# Reading a Binder Interface on an OB-Domain Protein

## The target and its site

The target is an OB domain-containing protein from an unclassified Nitrospira bacterium; the sequence used here may be one domain of a longer protein. OB domains are small β-barrels, and many of them bind nucleic acids.

Target sequence: MADLMAHPEVYDHKAVVVIGSVKDVQTIIDQKGEPTFKFLLADSVGTLKVTSRIPVQNGDQIIVEGTFTRRRQGGRLTVYNEVTAVTIRPLNQFNSDLIG

The binder is a minibinder of 86 residues, built mostly from helices.

Starting binder sequence: QSLRAILDRNFSSEEAKRAFARVFRNLARAYAASPVLAGRPSPDEIRRQLSNIRGNLGTQQGDDRLKAPVSDALIDEFFREMRRAQ

In silico complex, binder last:
Amino acid sequence: MADLMAHPEVYDHKAVVVIGSVKDVQTIIDQKGEPTFKFLLADSVGTLKVTSRIPVQNGDQIIVEGTFTRRRQGGRLTVYNEVTAVTIRPLNQFNSDLIG
Amino acid sequence: QSLRAILDRNFSSEEAKRAFARVFRNLARAYAASPVLAGRPSPDEIRRQLSNIRGNLGTQQGDDRLKAPVSDALIDEFFREMRRAQ
Repeated sequence: MADLMAHPEVYDHKAVVVIGSVKDVQTIIDQKGEPTFKFLLADSVGTLKVTSRIPVQNGDQIIVEGTFTRRRQGGRLTVYNEVTAVTIRPLNQFNSDLIG
Repeated sequence: QSLRAILDRNFSSEEAKRAFARVFRNLARAYAASPVLAGRPSPDEIRRQLSNIRGNLGTQQGDDRLKAPVSDALIDEFFREMRRAQ
């Protein structure tokens, strides 16, 4: 996550893999009744916004693979970064694979 | 049938009941398919999700019953719906 945060312009529209803890899960329901989940993925460096069709729970430790996009926030010059998730895996399963 | 009885207690509008039922089923299906939540999401997380959905639909209808807490019966029905989707 540190390199992504330091150099977001390099990763714009690119596939990324990021690891962290889930915070602040919000569910958005479209007009057809289909859910989209938005949350913060946090680690020791910072937080990253994630949009997902896959539900997650606050406190989950996960690995997210998806597309990174830089976005301008409203009329302010603040840019925020977002990942649109393609896959999500639990981190404990990933750690078991590495150890085992 | 069991979900119908719960919805009658939570909504007065048939349109709101149908809308909630659609979202309820779609959400349960999404949770059942999640590789992260393959086991079981916490009941507290489900309560929060269902409370938000019910509140949004109830605000459109002005239904005071939607201010009551989400019942354990509704949460139990959600887990049953997840099992059906698996």

Everything said here about structure or binding is inferred by computation; none of it has been observed in an experiment.

The site on the target combines strands and loops. One strand region runs from Gln26 to Asp30 and another from Gly33 to Phe37, with Ile62 and Ile88 nearby. A loop from Arg53 to Asn58 forms one edge. The surface is mixed: Phe37, Pro55 and Ile88 offer nonpolar contact, while Gln26, Thr27 and Gln57 can also hydrogen-bond.

In the starting model, the binder's helix 2 lies near the target's Gly33, Pro35 and Phe37. The loop after it, including binder Leu37, meets the target's Pro55, Val56 and Gln57. Helix 3 runs past Gln57 towards Thr27.

## Helix 3 beside Gln57 and Phe37

The first design carries two swaps in helix 3, Glu45 to Ser and Gln61 to Leu. It ranks worse than the starting design, which remains the working design. Beforehand, binder Glu45 rests against the target's Gln57, while Gln61 has no lasting contact. Afterwards the modelled complex is too uncertain for either new contact to be read. The contacts therefore do not explain the result, and the two swaps cannot be separated.

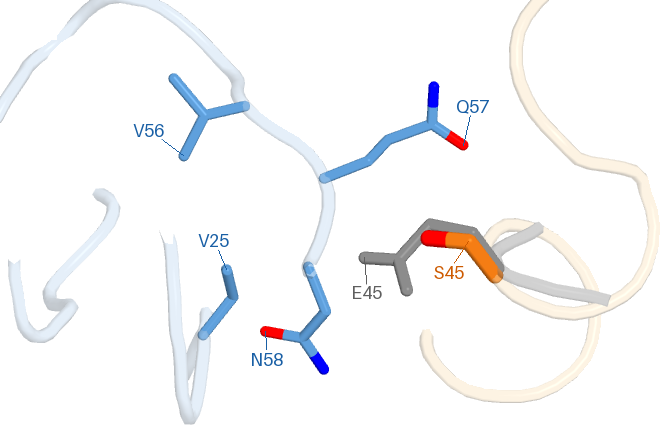
Close-up of the Glu45 to Ser swap with the target's Val25, Val56, Gln57 and Asn58; the old side chain is gray, the new one orange and the target's residues blue. In every panel, a dashed line is a polar contact in that particular model; the text counts only contacts that most of the models share.

The next design pairs Glu45 to Ser with Gln49 to Phe. It ranks better, and both swaps enter the working design. Ser45 now hydrogen-bonds to the target's Gln57 through its own backbone, where Glu45 had packed. At position 49, a hydrogen bond to the target's Thr27 gives way to packing of Phe49 on Phe37 and Pro55. There is a cost: binder Tyr31 no longer packs on those same two target residues, and Ser42 loses its backbone hydrogen bond to Gln57. An aromatic side chain plausibly suits this nonpolar patch better than glutamine, though the design does not isolate Phe49 from Ser45.

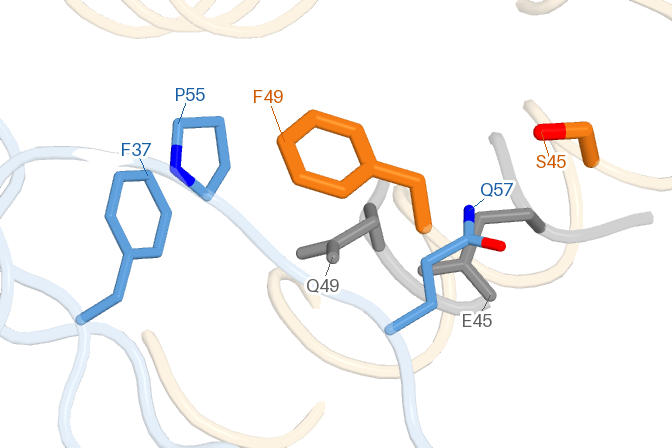
Close-up of the Gln49 to Phe and Glu45 to Ser swaps, with the old binder laid onto the new pose and the target's Phe37, Pro55 and Gln57 drawn.

## The loop after helix 2 and the end of helix 3

Now Pro35 to Trp, in the loop after helix 2, joins Phe49 to Asn in helix 3. This design ranks far worse, so the working design keeps Pro35 and Phe49. Pro35 had only grazed the target's Ile54, Ile88 and Pro90, whereas Phe49 had packed on Phe37 and Pro55. No dependable new arrangement emerges for either residue. One likely factor is that asparagine, smaller and polar, is a poor substitute for an aromatic ring here, but the much bulkier Trp35 may contribute as well.

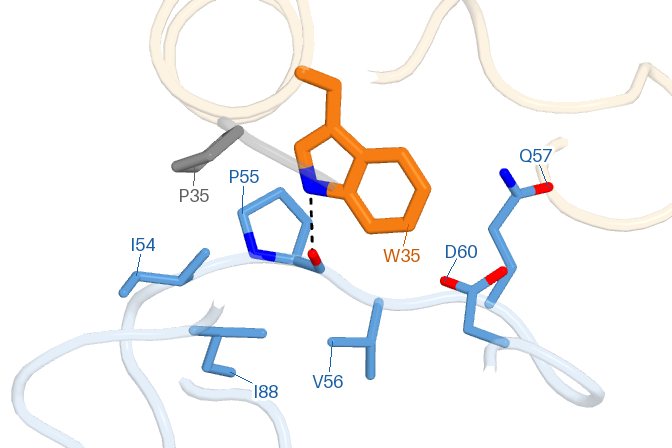
Close-up of the Pro35 to Trp swap with the target's Ile54, Pro55, Val56, Gln57, Asp60 and Ile88.

Two neighbors near the end of helix 3 change next: Gln60 to Lys and Gln61 to Leu. Together they are predicted to be strongly harmful; the design ranks far worse and is set aside. Neither glutamine holds a lasting target contact in the working design at this stage, and the new model is too unsure to show what the replacements do. The size of the drop has no explanation in the contacts.

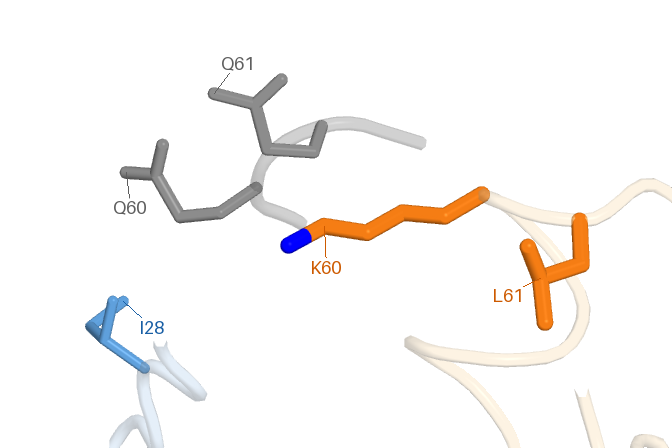
Close-up of the Gln60 to Lys and Gln61 to Leu swaps, with the variant laid onto the earlier design's pose and the target's Ile28 drawn.

The following design changes Leu37 to Asn in the loop and Ile53 to Val in helix 3. It ranks far worse, and the working design is unchanged. Leu37 had packed on the target's Pro55, Val56 and Gln57, and Ile53 on Thr27; neither replacement keeps a lasting contact. The disturbance spreads, as Ser45 loses its backbone hydrogen bond to Gln57 and Phe49 leaves both Phe37 and Pro55. Polar asparagine is probably a weak match for a spot where leucine met nonpolar neighbors, though the change at position 53 could share the blame.

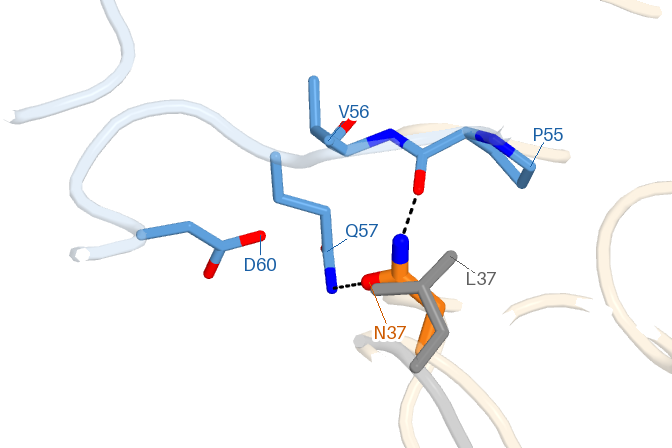
Close-up of the Leu37 to Asn swap with the target's Pro55, Val56, Gln57 and Asp60.

Position 37 changes again, this time Leu37 to Tyr, alongside Asn56 to Gln in helix 3. The pair ranks far worse, leaving Leu37 and Asn56 in place. Before the swaps, Leu37 fills the same contact with Pro55, Val56 and Gln57, and Asn56 packs on the target's Thr27. The new contacts cannot be read reliably. Tyrosine is larger than leucine and carries a hydroxyl, so its bulk or polarity may be unwelcome, but glutamine at 56 is not cleared.

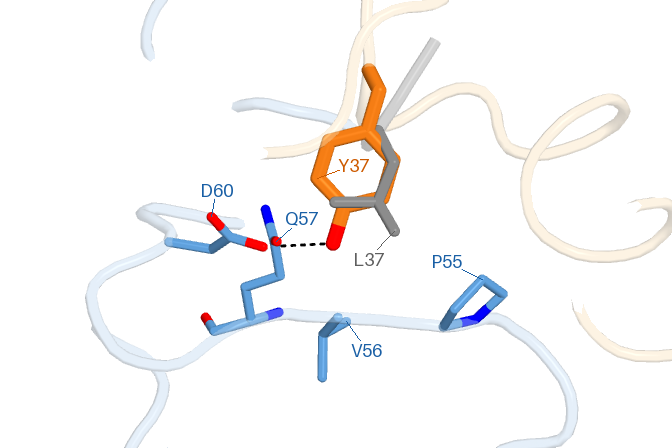
Close-up of the Leu37 to Tyr swap with the target's Pro55, Val56, Gln57 and Asp60.

## Helix 2 at Gly33 and helix 3 at Thr27

Here the swaps are Asn26 to Leu in helix 2 and Gln60 to Glu in helix 3. The design ranks far worse and is not kept. In the working design, the Asn26 side chain hydrogen-bonds to the target's Gly33 backbone and also to Glu34. Gln60 has no lasting contact. The resulting interface is too uncertain to interpret, but a leucine side chain cannot form hydrogen bonds, which may account for part of the loss.

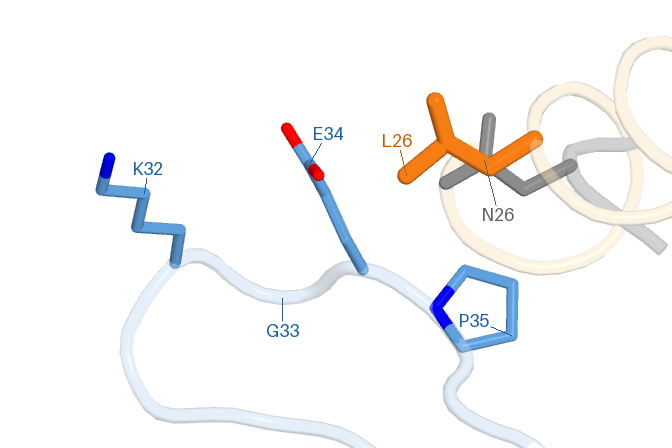
Close-up of the Asn26 to Leu swap with the target's Lys32, Gly33, Glu34 and Pro35.

The next design combines Leu3 to Phe in helix 1 with Ile53 to Thr in helix 3. It ranks far better, so both swaps join Ser45 and Phe49 in the working design. Position 3 has no lasting target contact before or after. At position 53, isoleucine had packed on the target's Thr27; threonine still packs there and adds a hydrogen bond to it. Nearby, Asn56 gains a hydrogen bond to Gln26, while the side chains of Gln61 and Arg65 gain hydrogen bonds to the backbones of Thr27 and Ile29 respectively. Leu27 gives up its packing on Phe37. A side chain with both a methyl and a hydroxyl seems well matched to Thr27, yet an indirect effect of Phe3 cannot be excluded.

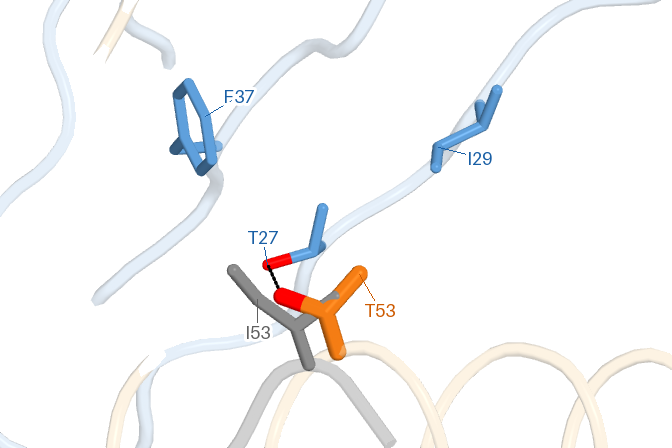
Close-up of the Ile53 to Thr swap with the target's Thr27, Ile29 and Phe37.

## The end of helix 3 and the loop beyond

Gln61 to Leu returns, now with Asp76 to Ala in helix 4. This design ranks far worse, and the working design stands. Gln61 now has a role to lose: its side chain hydrogen-bonds to the target's Thr27 backbone, and Leu61 makes no lasting contact. Asp76 touches nothing on the target in either version. Thr53 also stops packing on Thr27, and Asn56 loses its contacts with Gln26. Replacing a hydrogen-bonding side chain with a nonpolar one is a reasonable partial explanation, though the effect of Asp76 to Ala is untested alone.

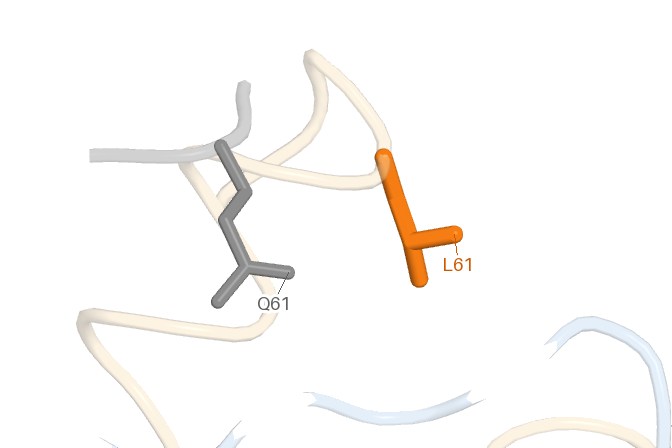
Close-up of the Gln61 to Leu swap, with the old binder laid onto the new pose and no target residue close enough to be drawn.

The earlier pair, Gln60 to Lys and Gln61 to Leu, is now placed in the updated working design. Again it ranks far worse and is dropped. This time there are contacts to follow: Gln60 had hydrogen-bonded to the target's Gln26, and Gln61 to the backbone of Thr27. Both bonds vanish, as do the contacts of Asn56 with Gln26 and the Thr27 backbone. Leucine's inability to hydrogen-bond may matter again, while the share due to Lys60 stays unknown.

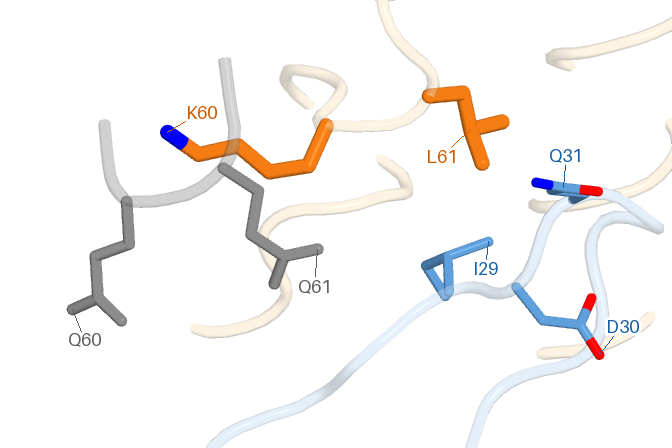
Close-up of the Gln61 to Leu and Gln60 to Lys swaps, with the old binder laid onto the new pose and the target's Ile29, Asp30 and Gln31 drawn.

Two loop positions come next, Ala38 to Arg and Arg65 to Pro. The design ranks worse, and neither swap is retained. Position 38 has no lasting contact with either residue. Arg65, just past helix 3, had used its side chain to hydrogen-bond to the target's Ile29 and Asp30 backbones; Pro65 does not. Asn26 also loses its bond to Glu34, and Asn56 its contacts with Gln26. Proline's side chain has no hydrogen-bonding group, a likely part of the problem.

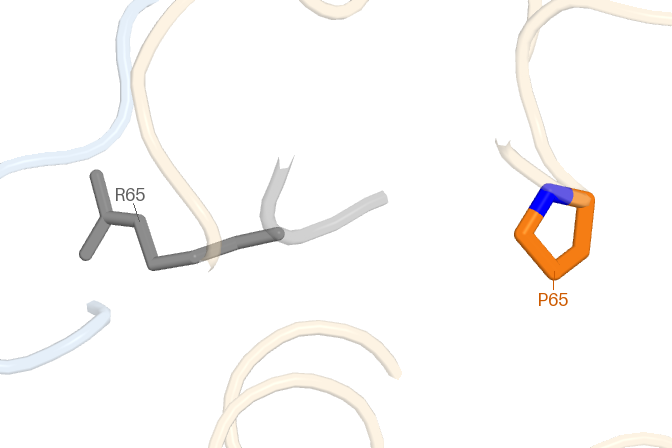
Close-up of the Arg65 to Pro swap, with the old binder laid onto the new pose and no target residue close enough to be drawn.

## Helix 2 and helix 3 across the site

Leu27 to Val in helix 2 is tried with Arg48 to Thr in helix 3. The combination ranks worse; the working design retains Leu27 and Arg48. Valine still packs on the target's Pro35, as leucine did. Arg48, however, had both packed on and hydrogen-bonded to Gln57, and Thr48 does neither. Elsewhere the contacts shuffle: Tyr31 regains Pro55 and Ser42 its backbone bond to Gln57, while Phe49 loses Phe37 and Ser45 its backbone bond to Gln57. Threonine is much shorter than arginine, which could explain the missing contact at 48.

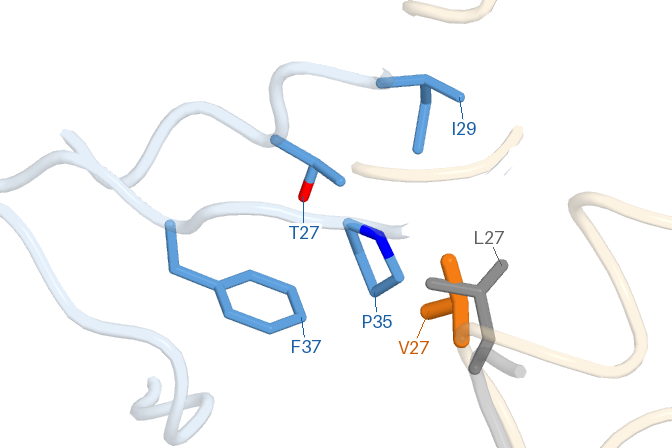
Close-up of the Leu27 to Val swap with the target's Thr27, Ile29, Pro35 and Phe37.

Another design brings together Gln61 to Arg and Arg65 to Glu. It ranks worse and is not adopted. The side-chain hydrogen bonds from Gln61 to the Thr27 backbone, and from Arg65 to the backbones of Ile29 and Asp30, both disappear without a lasting replacement. Asn56 also loses its hydrogen bond to Gln26. Glutamate reverses the charge at 65 close to the target's acidic Asp30, which is plausibly unfavorable, but Arg61 may be harmful too.

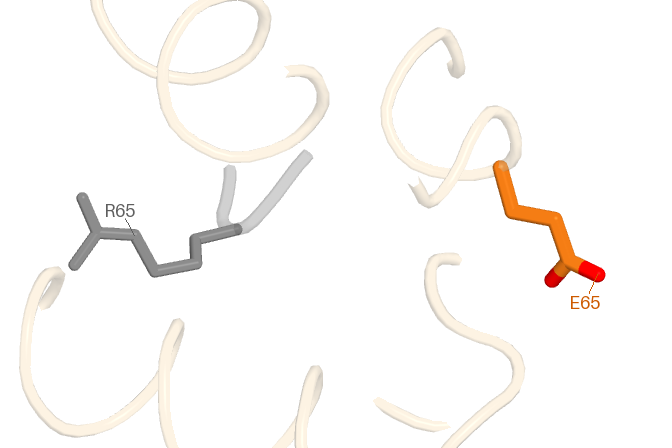
Close-up of the Arg65 to Glu swap, with the old binder laid onto the new pose and no target residue close enough to be drawn.

## Around Phe37, Pro55 and Gln57

Ala30 to Phe in helix 2 is combined with Arg48 to Gln in helix 3. The design ranks far worse and goes no further. Ala30 had packed on the target's Phe37 and Pro55, and Arg48 had contacted Gln57. The altered complex cannot be placed reliably. Phenylalanine is far larger than alanine, so crowding is a fair suspicion, with the loss of arginine's charge and length a second candidate.

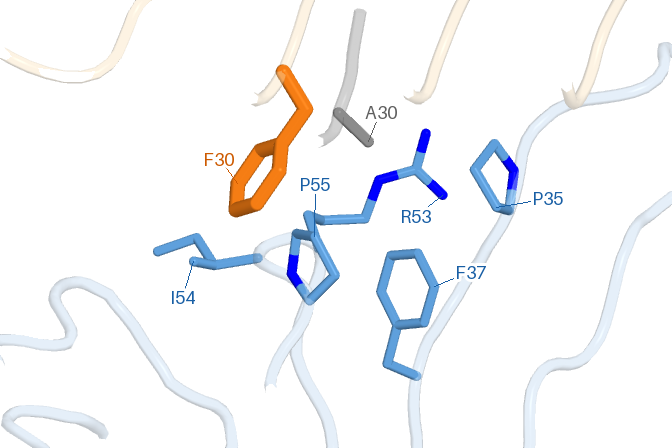
Close-up of the Ala30 to Phe swap, with the variant laid onto the earlier design's pose and the target's Pro35, Phe37, Arg53, Ile54 and Pro55 drawn.

Leu37 to Ala now accompanies Arg65 to His. This design ranks far worse, and both original residues remain. Leu37 had covered Pro55, Val56 and Gln57 on the target, and Arg65 had bonded to the Ile29 and Asp30 backbones. What replaces these contacts is unclear in the model. Alanine offers much less nonpolar surface than leucine, a probable contributor, although histidine at 65 changes at the same time.

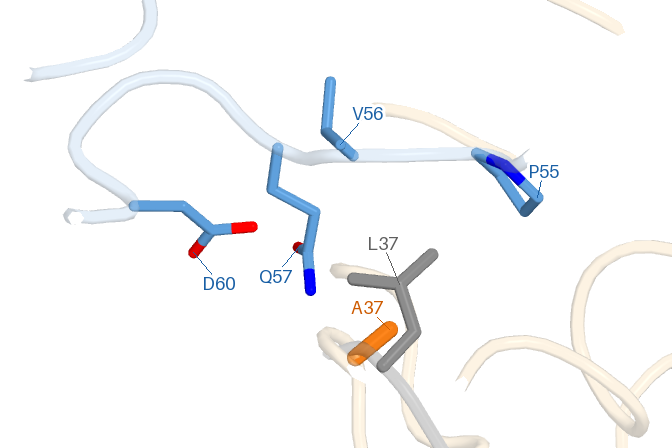
Close-up of the Leu37 to Ala swap with the target's Pro55, Val56, Gln57 and Asp60.

Ala30 to Ser and Phe49 to Tyr form the next pair. It ranks far worse, so the working design keeps Ala30 and Phe49. Both residues had packed on the target's Phe37 and Pro55, and the new model gives no trustworthy view of their replacements. Each swap adds a hydroxyl to a largely nonpolar contact, which may be unfavorable, but nothing shows which one matters more.

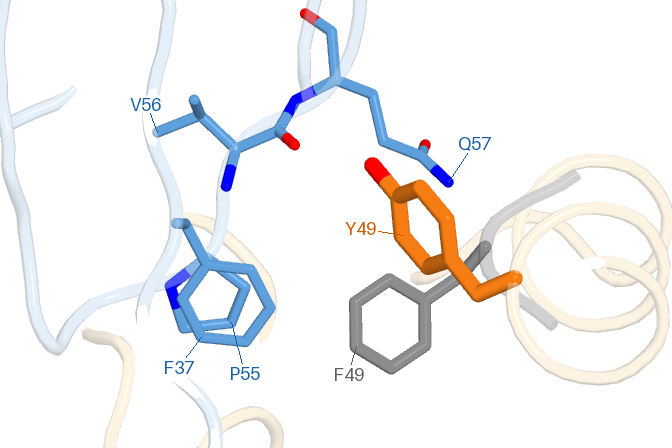
Close-up of the Phe49 to Tyr swap, with the variant laid onto the earlier design's pose and the target's Phe37, Pro55, Val56 and Gln57 drawn.

## The whole interface

The best design overall is therefore the working design with Phe3, Ser45, Phe49 and Thr53. It ranks far better than the starting design, and its modelled interface is confident.

Best binder sequence: QSFRAILDRNFSSEEAKRAFARVFRNLARAYAASPVLAGRPSPDSIRRFLSNTRGNLGTQQGDDRLKAPVSDALIDEFFREMRRAQ

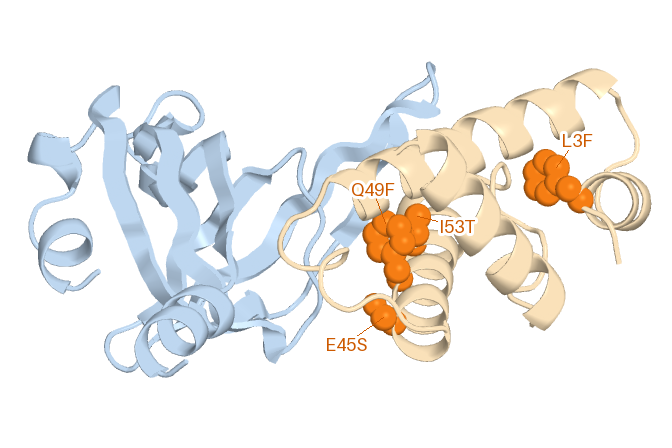
The whole final complex, with the target pale blue, the binder pale orange and the side chains that differ from the start shown as orange spheres.

## What this target wants from a binder

The predictions favor a nonpolar center with hydrogen-bonding residues around it. Against the target's Phe37 and Pro55, they favor a small alanine at binder position 30 and phenylalanine at 49. Serine or phenylalanine at 30, and asparagine or tyrosine at 49, appear only in designs that rank far worse. At position 37, leucine suits Pro55, Val56 and Gln57; asparagine, tyrosine and alanine all accompany large drops.

Along Gln26 to Asp30, polar side chains look valuable. Thr53 and Asn56 engage Thr27 and Gln26, Gln60 reaches Gln26, and Gln61 and Arg65 bond to the target's backbone. Leucine or arginine at 61, and proline, glutamate or histidine at 65, are best avoided on present evidence. Asn26 does similar work at Gly33 and Glu34, and a long, charged arginine at 48 suits Gln57 better than threonine or glutamine appears to.

These lessons carry a shared doubt: every design changes two positions at once, so no single swap is proven responsible. Phe3 is the clearest reminder, since it belongs to the best design yet has no lasting contact with the target.